# Minibinder substitutions against a methyl-accepting transducer protein

The target is a methyl-accepting transducer domain-containing protein from unclassified Rhodocyclales.

Target sequence: MPLTTCTTSLDGGVAQLEQLGAVFAHARGAVEAANQGIDDIARAVSEHSGNSGNIASHIDQIAAMAERNSQAVAEAHKATRSLVDLTGQLQTSISRFRV

Starting minibinder: MSLSEIREEIEKVIEIAEESREAAMALMAKLEELMEMGLDTEATRREYAQASSNRGFAIALKENAEVLREILEELEALEAAS

In silico complex, binder last:
Amino acid sequence: MPLTTCTTSLDGGVAQLEQLGAVFAHARGAVEAANQGIDDIARAVSEHSGNSGNIASHIDQIAAMAERNSQAVAEAHKATRSLVDLTGQLQTSISRFRV
Amino acid sequence: MSLSEIREEIEKVIEIAEESREAAMALMAKLEELMEMGLDTEATRREYAQASSNRGFAIALKENAEVLREILEELEALEAAS
Repeated sequence: MPLTTCTTSLDGGVAQLEQLGAVFAHARGAVEAANQGIDDIARAVSEHSGNSGNIASHIDQIAAMAERNSQAVAEAHKATRSLVDLTGQLQTSISRFRV
Repeated sequence: MSLSEIREEIEKVIEIAEESREAAMALMAKLEELMEMGLDTEATRREYAQASSNRGFAIALKENAEVLREILEELEALEAAS
């Protein structure tokens, strides 16, 4: 891959990562709303139980999966910021090979 | 940072993205199960859409990290050839 193609790919990657950062800020708000949505689902499961033996199990599974998802989103946010920094470091390294 | 340190950090980002995708998919699968049981509500649809969005974010993050890894590999090859 020639250096000019590498630089173009990096510039495109930085722009996309900046867009992901903006989408992630929106997604964090949506994750907080999802915790309220989990409560609504738990209530619906309680109200619609035609199989009474499974209510607590469904509620526990939903809560655990929502918690795991929330933690994973937080980690992905940190990873996005790290990747932006790494992109900048690679751009600096590529500039050393300029002809 | 050295190129090898940068590579290690890129691999960590890829792993985090994969784990985030898996968590989102697991929640989507559970919500699908509830909808099949008759709990197809505005709340379950909303939570499914949110998890799907989180999955898409994770995919994009991994794709960007993989592109960066490709660029890093080219830079490593240039260094080795000099």

All the structures and binding outcomes here are computed, and none has been measured.

## Along the two binder helices

Trial 1 makes E9L + Q50I, and predicted binding moves sharply downward. On helix 1, L9 keeps the glutamate's contact with target L86 and adds S82. On helix 2, Q50 rests against target A30, whereas I50 finds no steady partner. Binder M1 also loses its backbone hydrogen bond to target Q89. The extra hydrophobic surface brings no net benefit, though either substitution could be responsible.

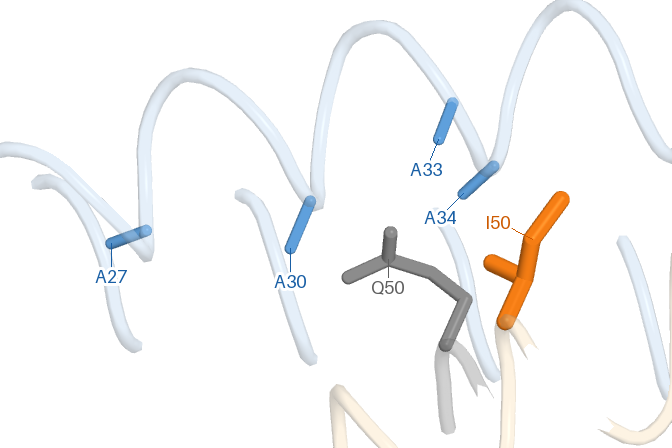
Q50I near target A27, A30, A33 and A34, with the old side chain in gray, the new one in orange and target residues in blue. Each close-up shows one of several predicted models, with close polar atoms joined by dashes; the text follows the consensus of the predictions, so the two can differ.

Trial 2 modifies the starting design through E9V + L61Q, and its predicted affinity falls steeply. The variant cannot be placed reliably, so its contacts are unknown. Originally, E9 lies against target L86 and helix 2 residue L61 against target A76 and T80. A polar amide plausibly suits the leucine's site poorly.

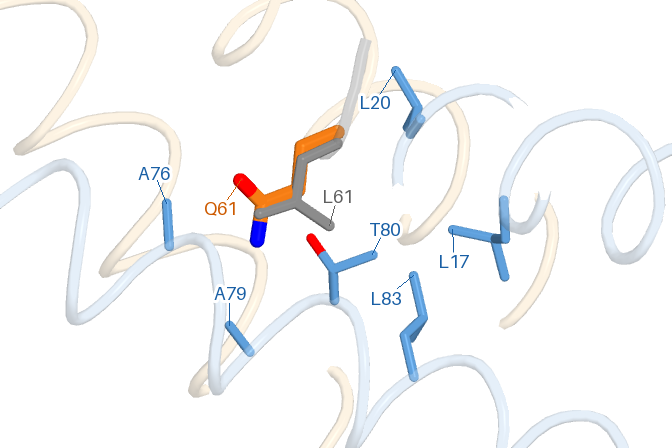
L61Q overlaid on the earlier design's pose, with target L17, L20, A76, A79, T80 and L83.

With I10F + K30N in trial 3, predicted binding goes down a long way. Again, no dependable complex emerges. Both positions are on helix 1: I10 only grazes target L86, while K30 hydrogen-bonds to target H58 and Q61 and lies along I62 and M65. Asparagine is probably too short to do both jobs, although the bulky phenylalanine may also interfere.

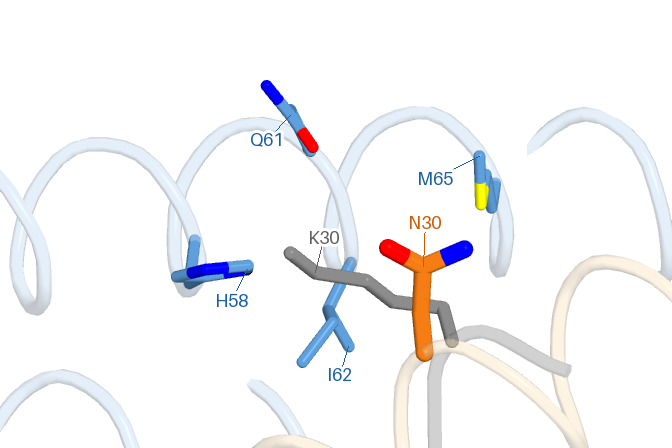
K30N with target H58, Q61, I62 and M65.

Versus the running best, trial 4's V13A + N54R is probably an equally good binder in the prediction. On helix 1, the smaller A13 keeps target L83 but loses A79. On helix 2, R54 trades target V73 for A27, V31 and a hydrogen bond to N69. Losses and gains may cancel, and the starting design stays.

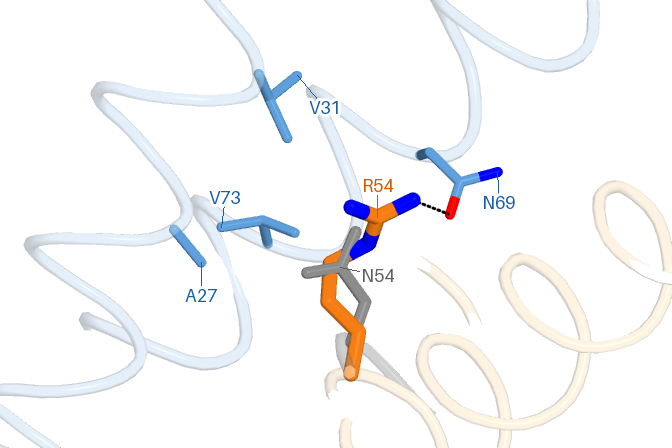
N54R with target A27, V31, N69 and V73.

Trial 5 makes S20Y + L78W, and the predicted direction is steeply downward. On helix 1, Y20 reaches target V73 and A76 as well as the serine's partner, A72. Near the end of helix 2, W78 keeps target F97 but loses L3. Binder L27 and N54 lose target N69 and V73 respectively, so the tyrosine may be gaining contacts by displacing its neighbors.

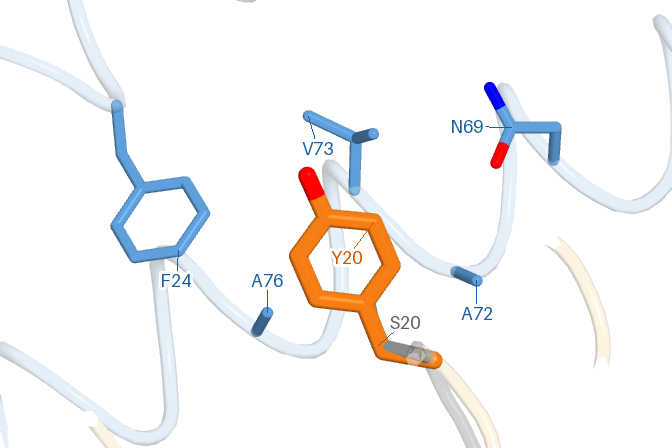
S20Y with target F24, N69, A72, V73 and A76.

In trial 6 the binder changes through V13I + F57Y, and its predicted affinity rises. I13 adds target S82 to the valine's A79 and L83. On helix 2, Y57 retains the phenylalanine's packing against target L20 and F24, adds L17, A76 and H77, and hydrogen-bonds to T80. Both substitutions extend an existing fit, and tyrosine seems to suit a hydrophobic site with a polar partner within reach. Their contributions cannot be separated, and both are carried forward in the running best.

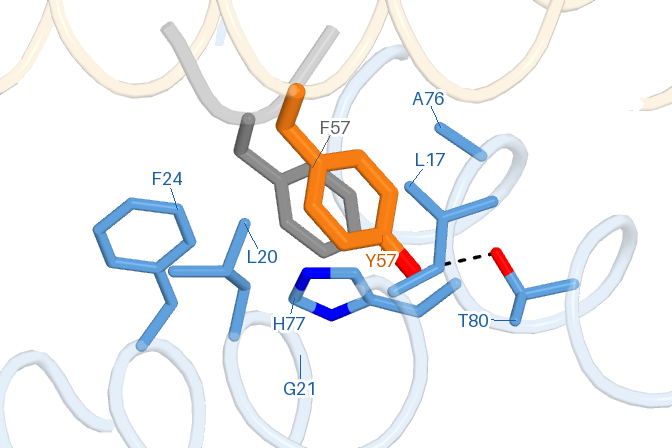
F57Y with target L17, L20, F24, A76, H77 and T80.

## The loop and the surface around target N69

With M37N + G38E in trial 7, predicted binding stays about where it is. M37, at the end of helix 1, touches target H58 and makes a backbone hydrogen bond to H48, which the binder's loop residue G38 only brushes. Neither replacement holds a steady contact, suggesting that these positions contribute little. The pair is not kept.

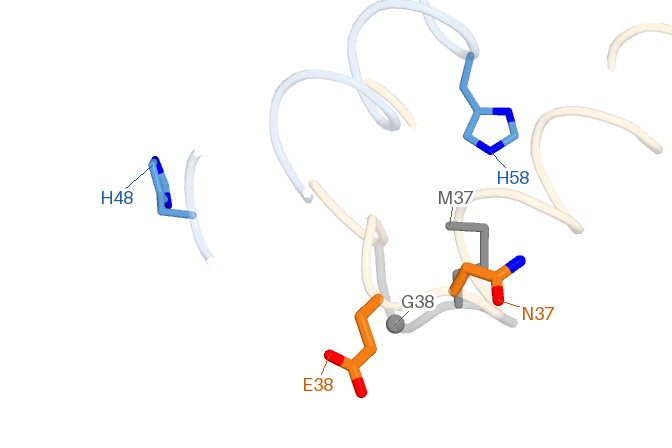
M37N + G38E with target H48 and H58.

Against the running best, trial 8's A23S + N54D is predicted to be the stronger binder. On helix 1, A23 simply rests against target R68 and N69, whereas S23 hydrogen-bonds to both the backbone and side chain of N69. D54 keeps the asparagine's contact with target V73 and adds a salt bridge to R28 and another hydrogen bond to N69. Both helices now bond to the same target residue, a small polar network that plausibly explains the gain. The pair joins V13I + F57Y in the running best.

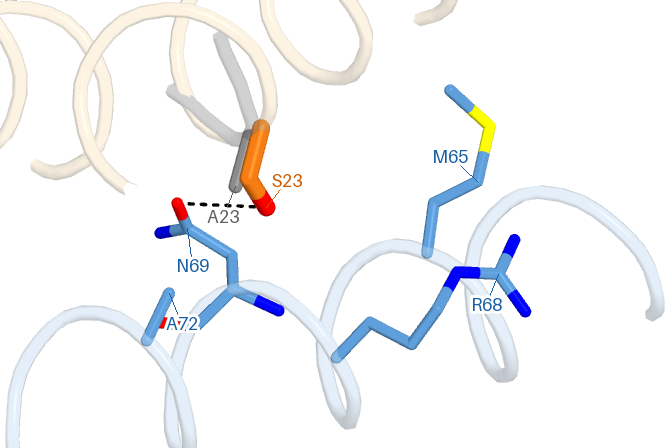
A23S with target M65, R68, N69 and A72.

Trial 9 makes D54H + L72F, and modelled binding heads sharply downward. H54 still touches target V73 and bonds to N69, and it adds A27, but the salt bridge to R28 is gone. Farther along helix 2, F72 meets target L90 just as the leucine does. Losing the negative charge is the likelier cause, though binder I6 also loses target L90, possibly crowded out by the new ring.

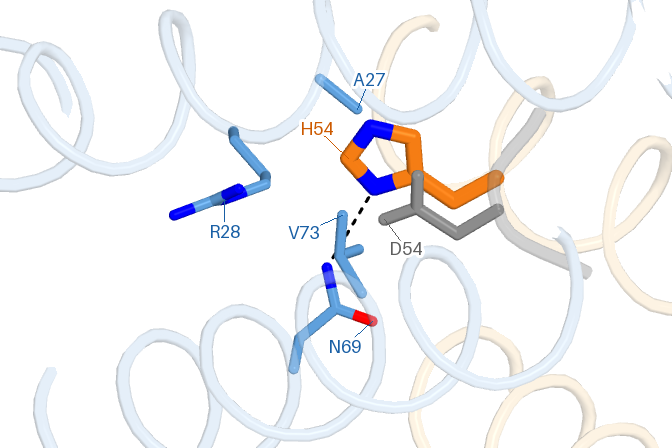
D54H with target A27, R28, N69 and V73.

## The binding face of helix 2

Trial 10 modifies the binder through E47Q + L61N, and expected affinity falls heavily. Q47 keeps target I41 but loses G37. N61 gains a hydrogen bond to target T80 while giving up the leucine's packing against L17, A76, A79 and T80. The bridge from binder D54 to target R28 also disappears. The new hydrogen bond looks like poor compensation for so much nonpolar packing.

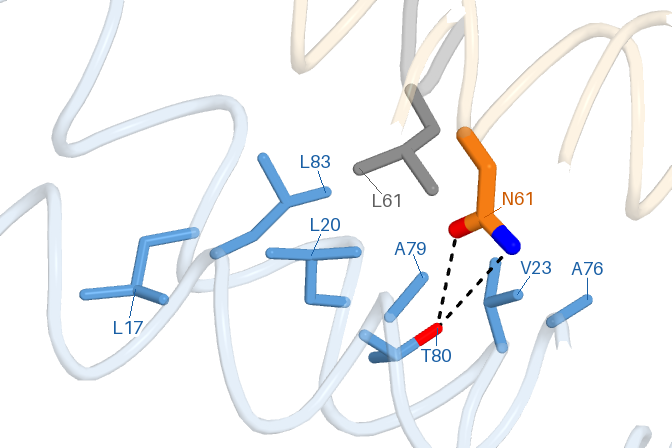
L61N with target L17, L20, A76, A79 and T80.

For E47R + S53G in trial 11, predicted binding stays roughly put. R47 leaves target G37 and I41 and sits near the like-charged target R28. G53 has little of the serine's contact with target F24, and binder R46 loses its salt bridge to target D40. These changes look unfavorable, so the contacts do not explain the tolerance. The running best is unchanged.

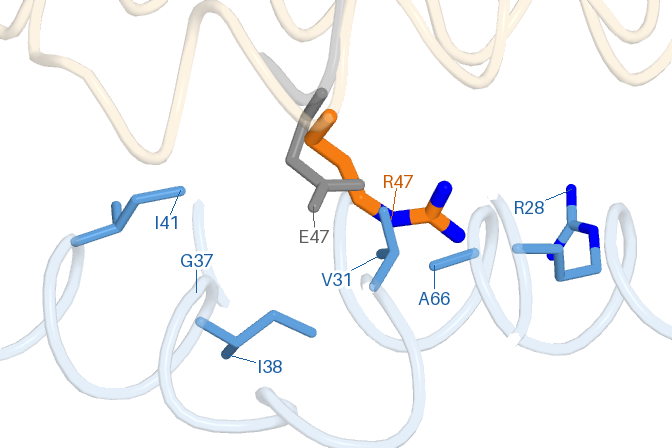
E47R with target R28, G37, I38 and I41.

Compared with the running best, trial 12's Q50F + D54E is predicted to be a much weaker binder. F50 touches target A30 instead of R28. E54 keeps target V73 but loses both the R28 salt bridge and the N69 hydrogen bond, while binder Y57 loses target A76 and H77. Since glutamate preserves the charge, placement of the carboxylate may be what matters, with either the longer side chain or F50 upsetting it.

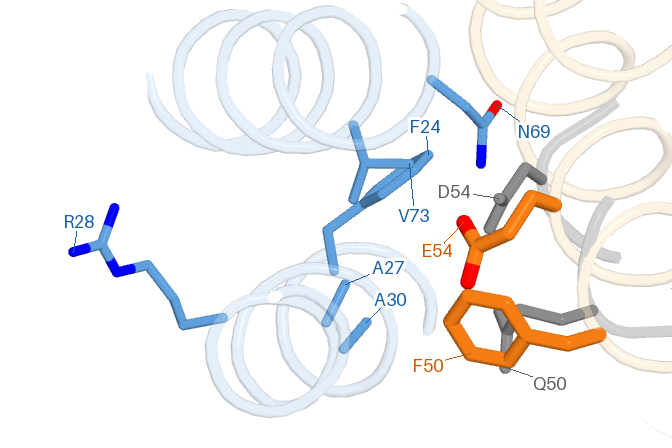
Q50F + D54E with target F24, A27, R28, A30, N69 and V73.

## Packing positions on both helices

Trial 13 makes L31V + L78I, with no clear shift in predicted binding. On helix 1, V31 still reaches target I62, while I78 keeps target L3 and loses F97. Binder Q50 also loses target R28, which suggests that contact is dispensable. These modest aliphatic swaps seem tolerated, but they are not carried forward.

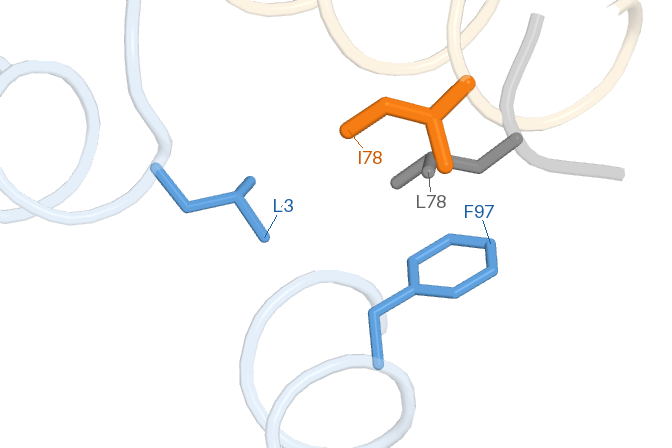
L78I with target L3 and F97.

Through L27F + A65F, trial 14 brings a large fall in predicted affinity. No reliable bound arrangement is available for the variant. In the running best, L27 on helix 1 fits against target M65, A66 and N69, and A65 on helix 2 just skims target L83. Either position may lack room for an aromatic ring.

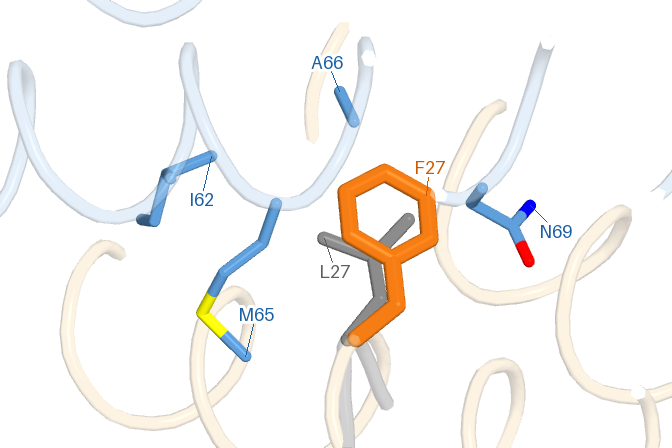
L27F overlaid on the earlier design's pose, with target I62, M65, A66 and N69.

With Q50P + L61K in trial 15, computed binding goes far down. The variant's placement is too uncertain to assign contacts, but there are two chemical suspects. Proline can distort helix 2 where Q50 meets target R28, and lysine brings a charge to the largely nonpolar site formed by target L17, A76, A79 and T80.

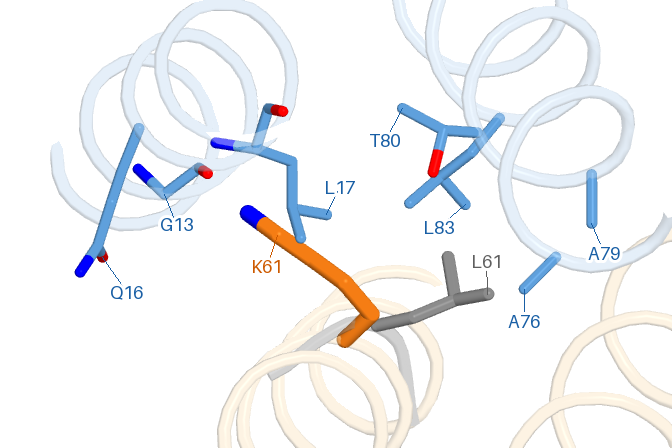
L61K overlaid on the earlier design's pose, with target Q16, L17, A76, A79, T80 and L83.

Relative to the running best, trial 16's L27V + L31F is expected to be the weaker binder. V27 retains target M65 and N69 but loses A66, while F31 adds target I41 to I62. The bridge from binder R46 to target D40 breaks, but that also happens in trial 11 without a net cost. Reduced reach at position 27 or extra bulk at 31 therefore seems a better explanation.

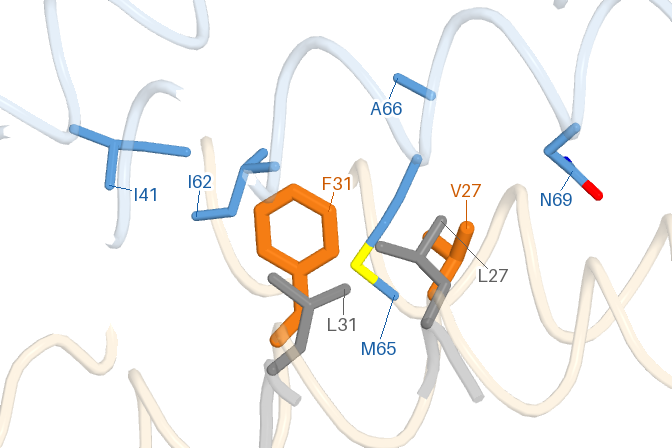
L27V + L31F with target I41, I62, M65, A66 and N69.

Trial 17 makes E33H + Y57H, and predicted binding turns steeply downward. Position 33 on helix 1 hardly meets target H58 with either side chain. H57 keeps target L20 and F24 and adds V23, but loses G21, A76, H77 and the hydrogen bond to T80. The likely problem is that the smaller ring no longer spans the two target helices.

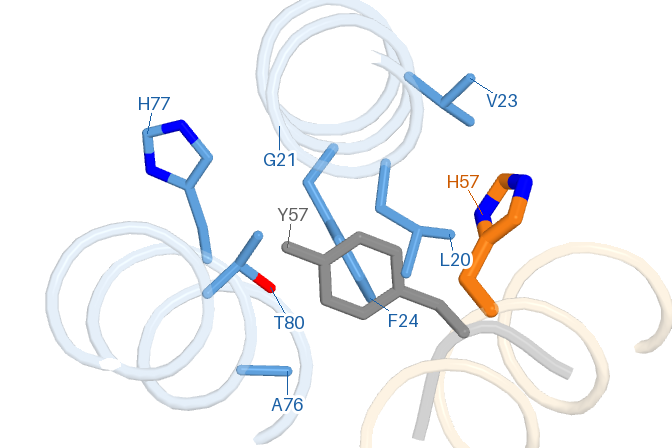
Y57H with target L20, G21, V23, F24, A76, H77 and T80.

## The whole interface

The overall best is the trial 8 design, carrying V13I + A23S + N54D + F57Y. It is predicted to bind far better than the start, and its interface is modelled with confidence.

Final sequence: MSLSEIREEIEKIIEIAEESRESAMALMAKLEELMEMGLDTEATRREYAQASSDRGYAIALKENAEVLREILEELEALEAAS

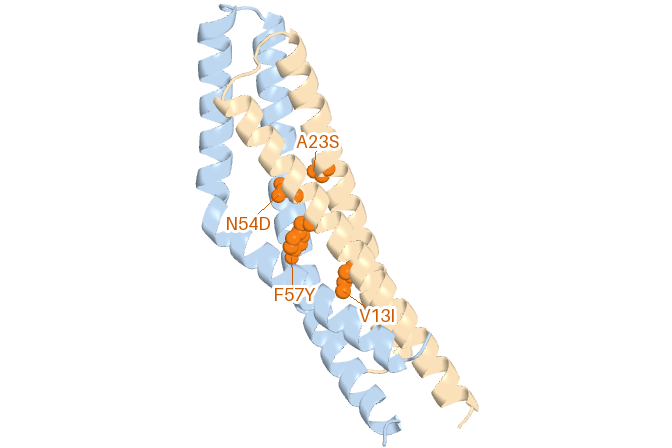
The whole final complex, with the target in pale blue, the binder in pale orange and side chains that differ from the start as orange spheres.

The predictions favor a long hydrophobic face with a few well-placed polar groups, although every trial pairs substitutions, so preferences at single positions are inferences. The favored binder has tyrosine at 57, spanning target F24 and T80, and leucine at 61, between target L17 and A76. Medium-sized aliphatic residues suit position 13, against target A79 and L83, and position 27, against target M65 and A66. Binder L68, I71 and L75 extend this face toward target L90, I94 and F97, but are not tested here.

For polar contacts, the predictions favor serine at 23 and aspartate at 54 around target N69, with the aspartate also reaching target R28. Lysine at 30 has the length to bond to target H58 and Q61.

They disfavor polar or charged residues at 61, histidine at 57, and replacing D54 with histidine or glutamate. Every variant with a nonpolar replacement at 9 or 50, or an aromatic ring at a new position, also fares worse. Binder positions 37, 38 and 53 appear more forgiving, though the substitutions tried there bring no predicted gain.